Q: The target is the CI repressor from Acetobacteraceae, possibly one domain of it: MEPSELRKRVGGCKKLAEGIGLRSHSAVLKWKRIPDKHIVAIESAFGIPREELRPDLYERKSEAA

The starting binder is an antibody Fv: VH: EVQLVESGGGLVQPGGSLRLSCAASGFTFRDGMMHWVRQAPGKGLEWVARIATGTGSTRYADSVKGRFTISADTSKNTAYLQMNSLRAEDTAVYYCSRILYGGLLLRIVWGQGTLVTVSS VL: DIQMTQSPSSLSASVGDRVTITCRASQDIDIYLAWYQQKPGKAPKLLIYSASTLESGVPSRFSGSRSGTDFTLTISSLQPEDFATYYCQQYYNTPWTFGQGTKVEIK

Modelled complex:
Amino acid sequence: MEPSELRKRVGGCKKLAEGIGLRSHSAVLKWKRIPDKHIVAIESAFGIPREELRPDLYERKSEAA
Amino acid sequence: EVQLVESGGGLVQPGGSLRLSCAASGFTFRDGMMHWVRQAPGKGLEWVARIATGTGSTRYADSVKGRFTISADTSKNTAYLQMNSLRAEDTAVYYCSRILYGGLLLRIVWGQGTLVTVSS
Amino acid sequence: DIQMTQSPSSLSASVGDRVTITCRASQDIDIYLAWYQQKPGKAPKLLIYSASTLESGVPSRFSGSRSGTDFTLTISSLQPEDFATYYCQQYYNTPWTFGQGTKVEIK
């Protein structure tokens, strides 16, 4: 997932930064990719699985319903 | 005040079904991950399932795949665990749990648990 | 899956002793480790979350620390009510995994 797609999905850079406890909203705009150090916080705060956030770091697995 | 309250536990025969509920309050339920964890009598803790309420994405422990279904109803601030084809080894206290965040640290919170007994 | 290796499996100590329990994660889990106390016939009680943050109402003699993938629970001055089994848990990734437990017995 690109950082811009994440910002759109969660309702903007302010909501994203506040949702994971970052003081600087503008720091989020400088991300070239979603930082691995924030993956657990983003997943927990917005309910977006880490496999969607960083598919290069996490393998998608088949899930039973 | 953050609260998780489990309900729906009871006595059921092997092959039977139960639905557990986890009622949540004091935080924004719609966003985040809800988890179920269980502890069999005299045993350690075992993670069971989780649901990402933002996407509806689910994951299950191998021991329950195909038999248990985790779900959530955001209008009721409630997560559910539908347990089918129950076995004696599913006897446990079932807890719901969630990671809350805000400010500086990710805090883990737990409900009080609900007992499920699977016995003839 | 992330394995949590907890040691020792049991220990005996006297009131007033400093007790140390260790968990090692099989891979990096950042700070996402919790410690629990469980007494016979009771539900587990959260002591520490985020490796070192004390849960509300937990006595200050309990503390947690991290060095890489090695995590430590310390009881600075053991009390009679601290007789219990202690578990570590990682919540960095699913499945969440737990140490096998450490039984602490008071001499």

How does it sit on the target?

A: It has no reliably predicted placement. All structures and binding effects here are calculated and would need testing in the laboratory. Numbering runs sequentially along each chain. Binder residues are marked heavy or light, and the rest belong to the target. Each mutant is compared with the reference, the best design so far.

Q: Say whether heavy Gly103→Arg/Leu106→Arg raises predicted binding.

A: It doesn't; it lowers it. Two positive charges enter CDR-H3, one replacing a hydrophobic side chain. Neither design docks convincingly, so no contact explains the loss.

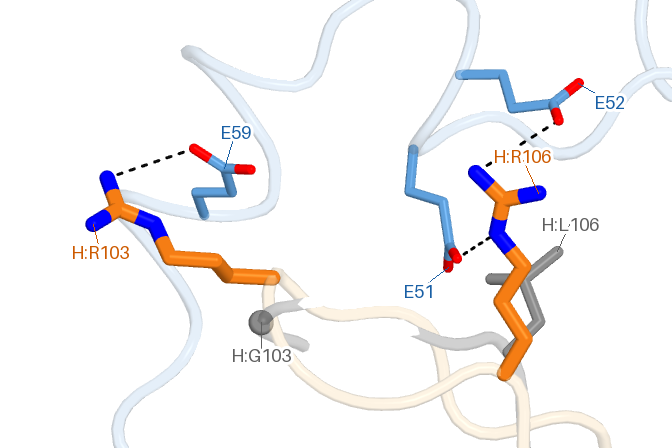
Heavy Gly103→Arg/Leu106→Arg near target Glu51, Glu52 and Glu59, with the old binder overlaid on the new pose, old side chains gray, new ones orange and target residues blue. These views use one predicted model apiece and draw its polar contacts as dashes; the description keeps to bonds found in a majority of the models.

Q: Say we put heavy Met33→Tyr/light Asn93→Tyr into the binder. Predicted gain, loss, or no real change?

A: Loss. Tyrosines often furnish antibody interfaces, but adding them to CDR-H1 and CDR-L3 leaves the placement unresolved.

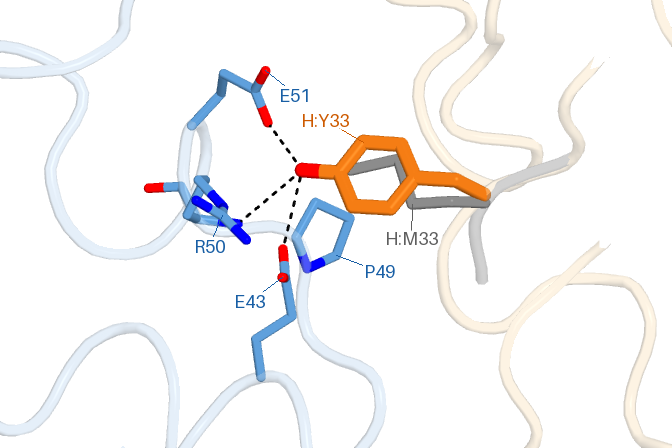
Heavy Met33→Tyr near target Glu43, Pro49, Arg50 and Glu51, with the old binder overlaid.

Q: Is heavy Arg98→Tyr/light Tyr92→Gln predicted to strengthen or weaken binding?

A: To weaken it. CDR-H3 gives up a charge and CDR-L3 a ring, again with no dependable pose to interpret. The starting design remains the reference.

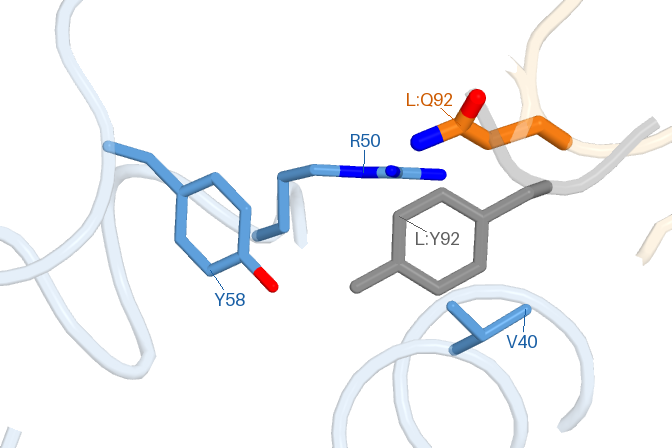
Light Tyr92→Gln with target Val40, Arg50 and Tyr58.

Q: Does heavy Thr58→Leu/Tyr101→Ile raise predicted binding?

A: It does, greatly, and a defined pose appears. Heavy Ile101 in CDR-H3 nestles against target Ile20, Ala41 and Ala45, a nonpolar patch that plausibly suits a compact aliphatic side chain. Heavy Leu58 in CDR-H2 lies along the target's tail, Glu63 to Ala65, with a backbone hydrogen bond to Glu63. Neither mutation can be credited alone. This mutant becomes the reference.

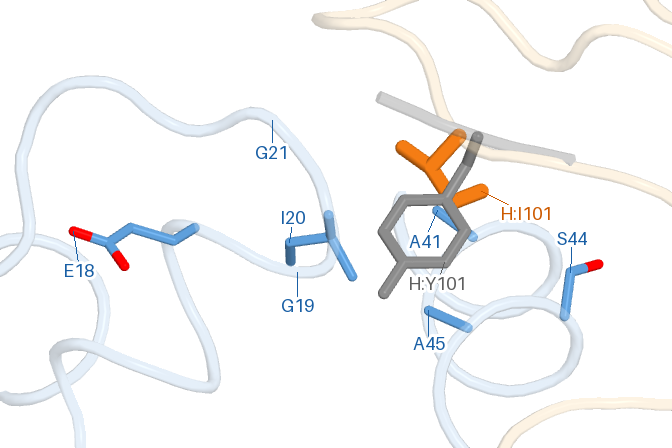
Heavy Tyr101→Ile with target Ile20, Ala41, Ser44 and Ala45.

Q: Suppose we add heavy Gly32→Leu. Gain, loss, or no real change in predicted binding?

A: A large loss. The CDR-H1 glycine grazes target Ser44 through Gly47, whereas leucine finds no lasting contact. The binder shifts and forms other contacts, but heavy Met33 leaves Pro49 and hydrogen bonds to Ser62 and Ala65 disappear. The original pose probably has little room for a bulky side chain here.

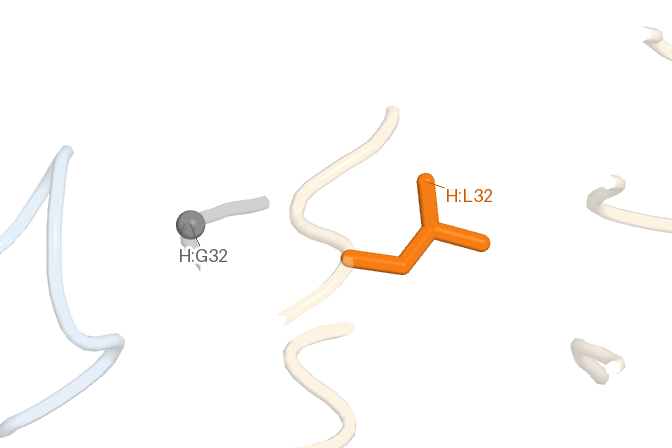
Heavy Gly32→Leu, with the old binder overlaid and no target residue near enough to draw.

Q: Is light Tyr92→Asp expected to strengthen or weaken binding?

A: To weaken it sharply. The tyrosine rests on target Val40 and makes a backbone hydrogen bond to target Arg50. With aspartate, the pose becomes uncertain. A short, charged side chain is probably a poor cover for valine.

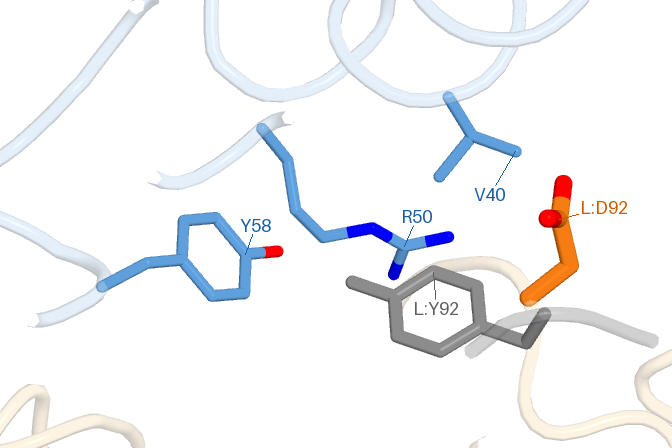
Light Tyr92→Asp with target Val40, Arg50 and Tyr58.

Q: Say whether heavy Arg59→Gly/Gly103→Asp raises predicted binding.

A: It doesn't; it lowers it. Heavy Arg59 lies against target Lys61 despite their like charges, and glycine removes both the repulsion and the packing. Heavy Gly103 brushes Ile20 and Gly21, while aspartate brushes only Gly21. The pose moves, shedding contacts with Pro49, Ser62 and Ala65. Either mutation could be responsible.

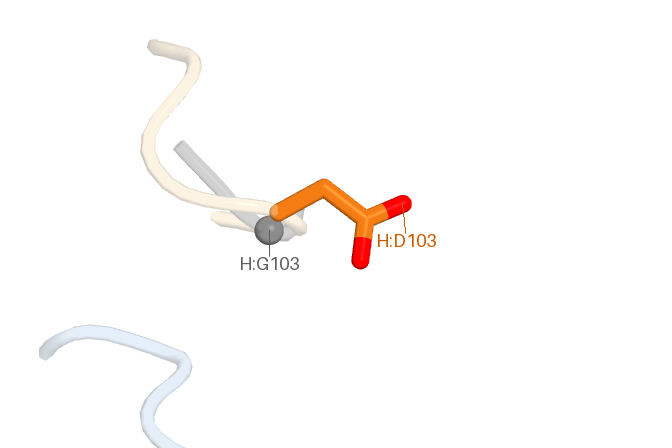
Heavy Gly103→Asp, with the old binder overlaid and no target residue near enough to draw.

Q: Say we engineered heavy Ala52→Arg/Gly103→Asp. Predicted gain, loss, or no real change?

A: A large loss, with no settled pose. Heavy Ala52 sits against target Gly47, where arginine may be too big. But the aspartate beside Ile20 and Gly21 appears in the previous weakened mutant too, so it may share the blame.

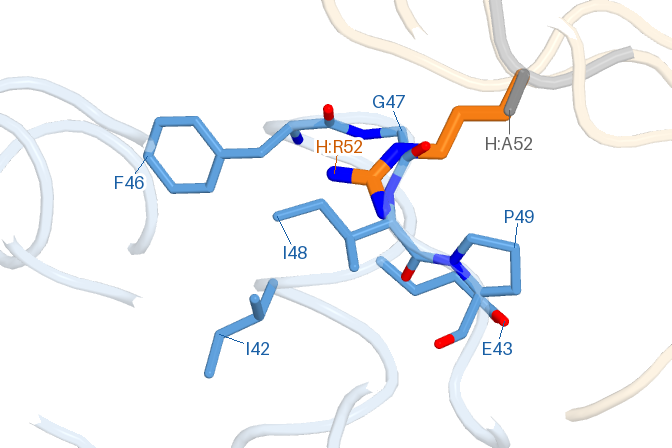
Heavy Ala52→Arg laid onto the earlier pose, near target Phe46, Gly47, Ile48 and Pro49.

Q: Is heavy Thr55→Arg/Ile101→Tyr predicted to strengthen or weaken binding?

A: To weaken it greatly, leaving no reliable pose. It replaces a threonine that hydrogen-bonds to the target's Gly47 backbone and returns tyrosine to the Ile20, Ala41 and Ala45 patch. That fits a preference for isoleucine there, though the arginine clouds the comparison.

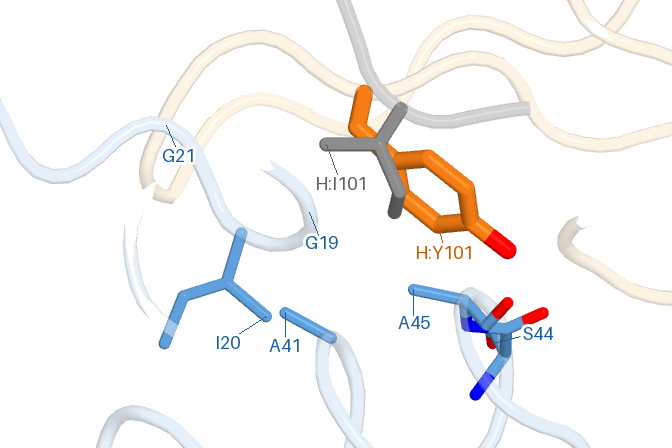
Heavy Ile101→Tyr with target Ile20, Ala41, Ser44 and Ala45.

Q: Does heavy Leu58→Asn/light Asn93→Ser improve predicted binding?

A: It doesn't; it reduces it. Heavy Asn58 only skims the tail where leucine packs and makes a backbone bond. Light Ser93 hardly reaches target Arg50, which asparagine both hydrogen-bonds to and leans on. Bonds to Gly47, Ser62 and Ala65 also go, suggesting a generally looser fit.

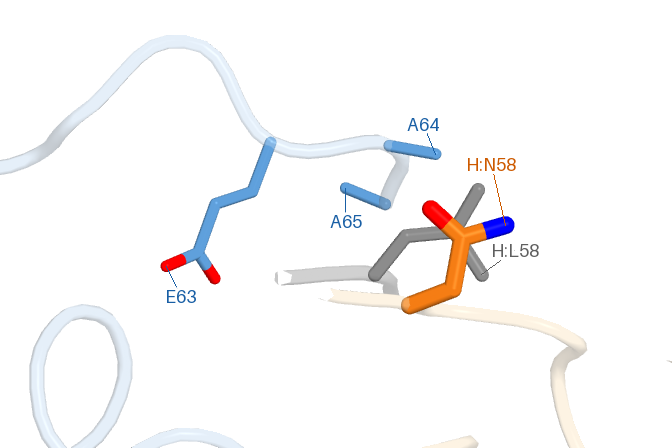
Heavy Leu58→Asn with target Glu63, Ala64 and Ala65.

Q: Suppose we make heavy Arg50→Met/Ile99→Val. Gain, loss, or no real change in predicted binding?

A: A large loss. Heavy Arg50 hydrogen-bonds to target Ser62, which methionine's side chain is ill equipped to do, and valine shortens the isoleucine resting on Ser44. The mutant has no trustworthy placement, and the two effects can't be separated.

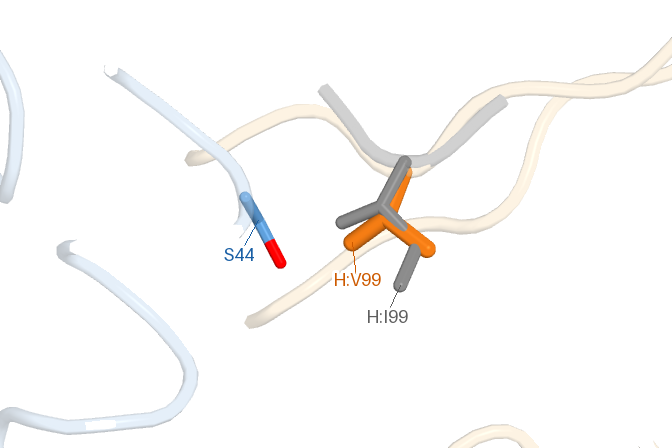
Heavy Ile99→Val with target Ser44.

Q: Is heavy Ser57→Tyr/Ile99→Ser expected to strengthen or weaken binding?

A: To weaken it. Heavy Ser57 touches target Pro49 and hydrogen-bonds to Ser62; tyrosine instead covers Gly47 to Pro49 and bonds to Arg9. Heavy Arg50 gains a salt bridge with Glu43. However, heavy Ser99 loses hold of Ser44, and packing on Pro49 by heavy Met33 and on the tail by heavy Leu58 falls away. The new contacts apparently don't compensate.

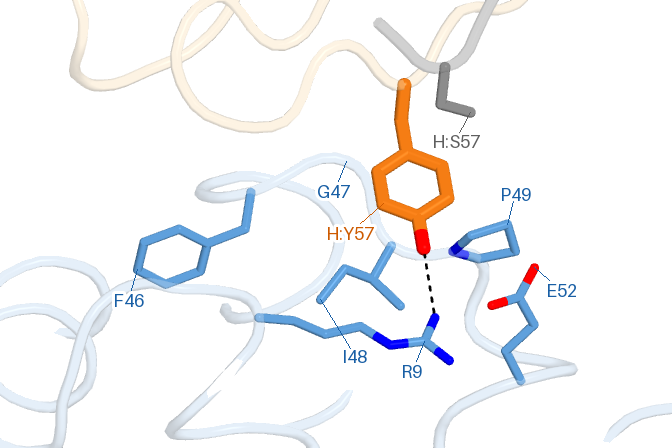
Heavy Ser57→Tyr near target Arg9, Gly47, Ile48 and Pro49, with the old binder overlaid.

Q: Say whether heavy Phe29→His/light Tyr92→Arg raises predicted binding.

A: It does. Light Arg92 keeps the tyrosine's Val40 packing and backbone bond to target Arg50, and adds a salt bridge with Asp36 and a hydrogen bond to Tyr58. Its long stem and positive tip seem suited to this spot, despite the like charge of target Arg50. The nearby Asp36 may also explain why aspartate fares badly here.

Heavy His29 faintly touches Gly19, Ala45 and Phe46, where phenylalanine has no stable contact, and heavy Gly54 gains a backbone bond to Gly47 as heavy Thr55 loses its bond there. The arginine is the more visible change, but it isn't isolated. Both mutations enter the reference.

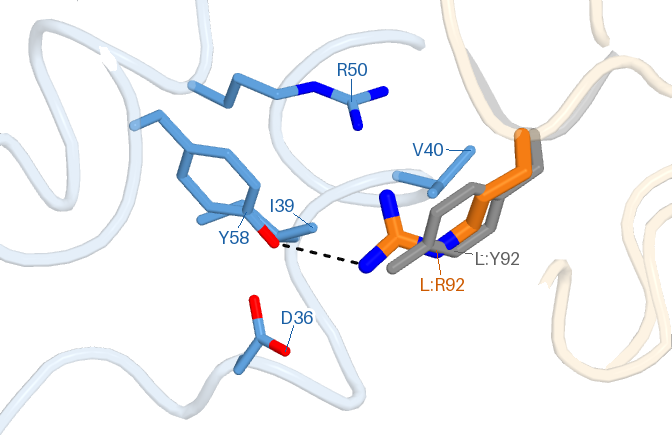
Light Tyr92→Arg with target Asp36, Val40, Arg50 and Tyr58.

Q: Say we introduce heavy Gly54→Asp/Gly103→Asn. Predicted gain, loss, or no real change?

A: A large loss, and the pose is no longer dependable. One glycine bonds to the target's Gly47 backbone, and the other skims Ile20 and Gly21. Either might need its small size or flexibility, although every mutant replacing heavy Gly103 has fared worse, always alongside another mutation.

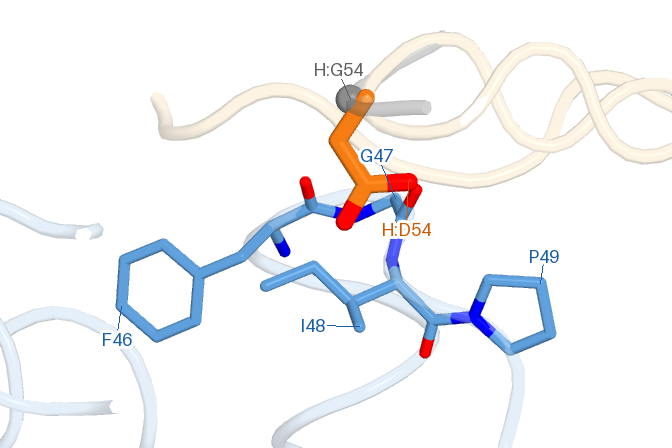
Heavy Gly54→Asp laid onto the earlier pose, near target Phe46, Gly47, Ile48 and Pro49.

Q: Is light Asn93→Asp predicted to strengthen or weaken binding?

A: Neither; it stays about the same. A hydrogen bond to target Arg50 gives way to salt bridges with target Arg50 and Arg60. Meanwhile heavy Arg59 moves from Lys61 and Ser62 to the like-charged Arg60, and heavy Arg50 loses its bond to Ser62. These changes may cancel, and the reference keeps asparagine.

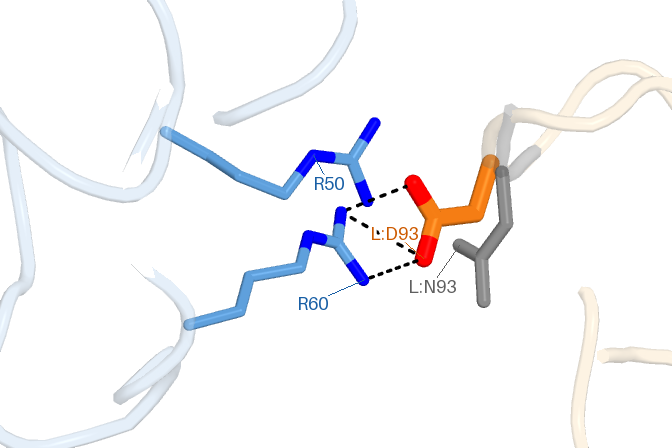
Light Asn93→Asp with target Arg50 and Arg60.

Q: Does heavy Asp31→Leu raise predicted binding?

A: It does, although leucine makes no persistent target contact, whereas aspartate lies against Phe46. Instead, heavy Arg30 takes over Phe46 and hydrogen-bonds to the Val10 backbone, and heavy Met33 gains a backbone bond to Ser44. Bonds to Ser62 and Ala65 are lost. The benefit seems indirect, perhaps from CDR-H1 settling differently without a negative charge against an aromatic ring. This becomes the reference.

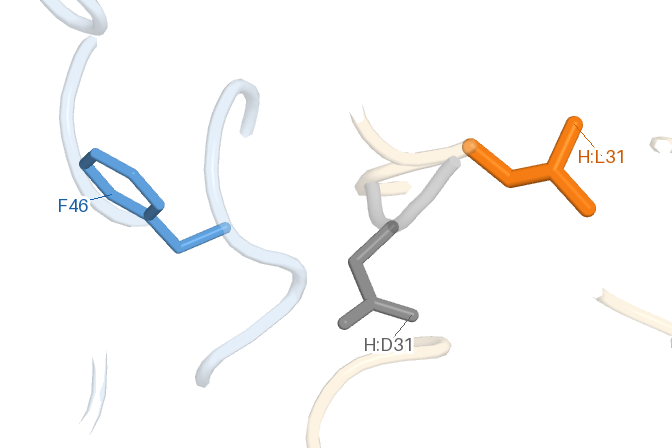
Heavy Asp31→Leu with target Phe46.

Q: Suppose we add heavy Gly54→Glu. Gain, loss, or no real change in predicted binding?

A: No real change, so the reference stands. Glutamate keeps the backbone bond to target Gly47 and adds packing on Gly47 and Ile48. Heavy Arg50 gains a salt bridge with Glu51 and bonds to the tail return, but heavy Thr55 loses its Gly47 bond and heavy Arg59 its salt bridge with Glu63. This position can evidently accept an acidic side chain, so the earlier loss may stem from heavy Asn103 or aspartate's particular shape.

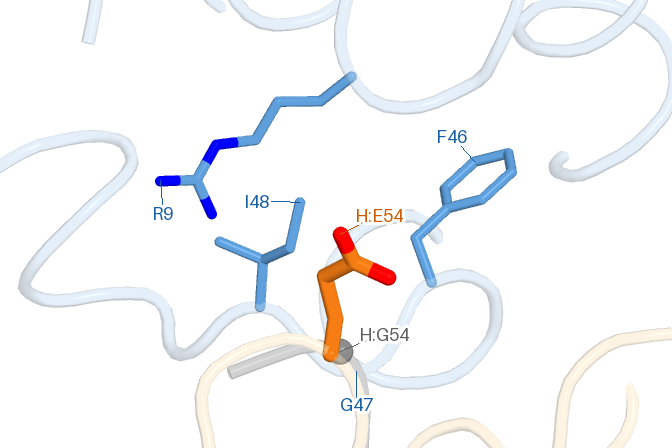
Heavy Gly54→Glu with target Arg9, Phe46, Gly47 and Ile48.

Q: Which design is best overall?

A: The one carrying heavy Phe29→His/Asp31→Leu/Thr58→Leu/Tyr101→Ile and light Tyr92→Arg. Its predicted binding is far better than the start's, with moderate confidence in the interface.

Its sequence is: VH: EVQLVESGGGLVQPGGSLRLSCAASGFTHRLGMMHWVRQAPGKGLEWVARIATGTGSLRYADSVKGRFTISADTSKNTAYLQMNSLRAEDTAVYYCSRILIGGLLLRIVWGQGTLVTVSS VL: DIQMTQSPSSLSASVGDRVTITCRASQDIDIYLAWYQQKPGKAPKLLIYSASTLESGVPSRFSGSRSGTDFTLTISSLQPEDFATYYCQQYRNTPWTFGQGTKVEIK

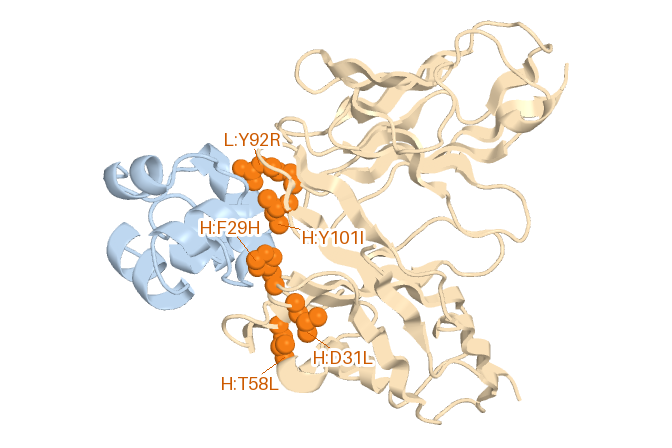
The final complex, with the target pale blue, the binder pale orange and side chains that differ from the start as orange spheres.

Q: What does this target want from a binder?

A: The predictions favor aliphatic side chains against the helical surface: heavy Ile101 on Ile20, Ala41 and Ala45, heavy Ile99 on Ser44, and heavy Leu106 on Val40 and Ala41. Heavy Met33 spans Glu43 to Pro49, and both it and heavy Arg98 hydrogen-bond to the Ser44 backbone. Along the Gly47 to Pro49 loop, the favored design uses small residues, heavy Ala52, Gly54, Thr55 and Ser57, with backbone bonds to Gly47.

At the edges, the predictions favor long side chains that both pack and bond: light Arg92 at Val40, Asp36 and Tyr58, and heavy Arg30 at Phe46 and Val10, with leucine preferred to aspartate at heavy 31. Tail contacts look changeable, and even heavy Leu58 is not among the final design's main contacts.

The predictions argue against bulk at heavy 32 and aspartate at light 92. Less certainly, since the mutations come in pairs, they discourage shortening heavy Ile99, restoring heavy Tyr101, replacing heavy Gly103 or putting arginine at heavy 52 or 55. Extra salt bridges bring no reliable predicted gain when other contacts are lost in exchange.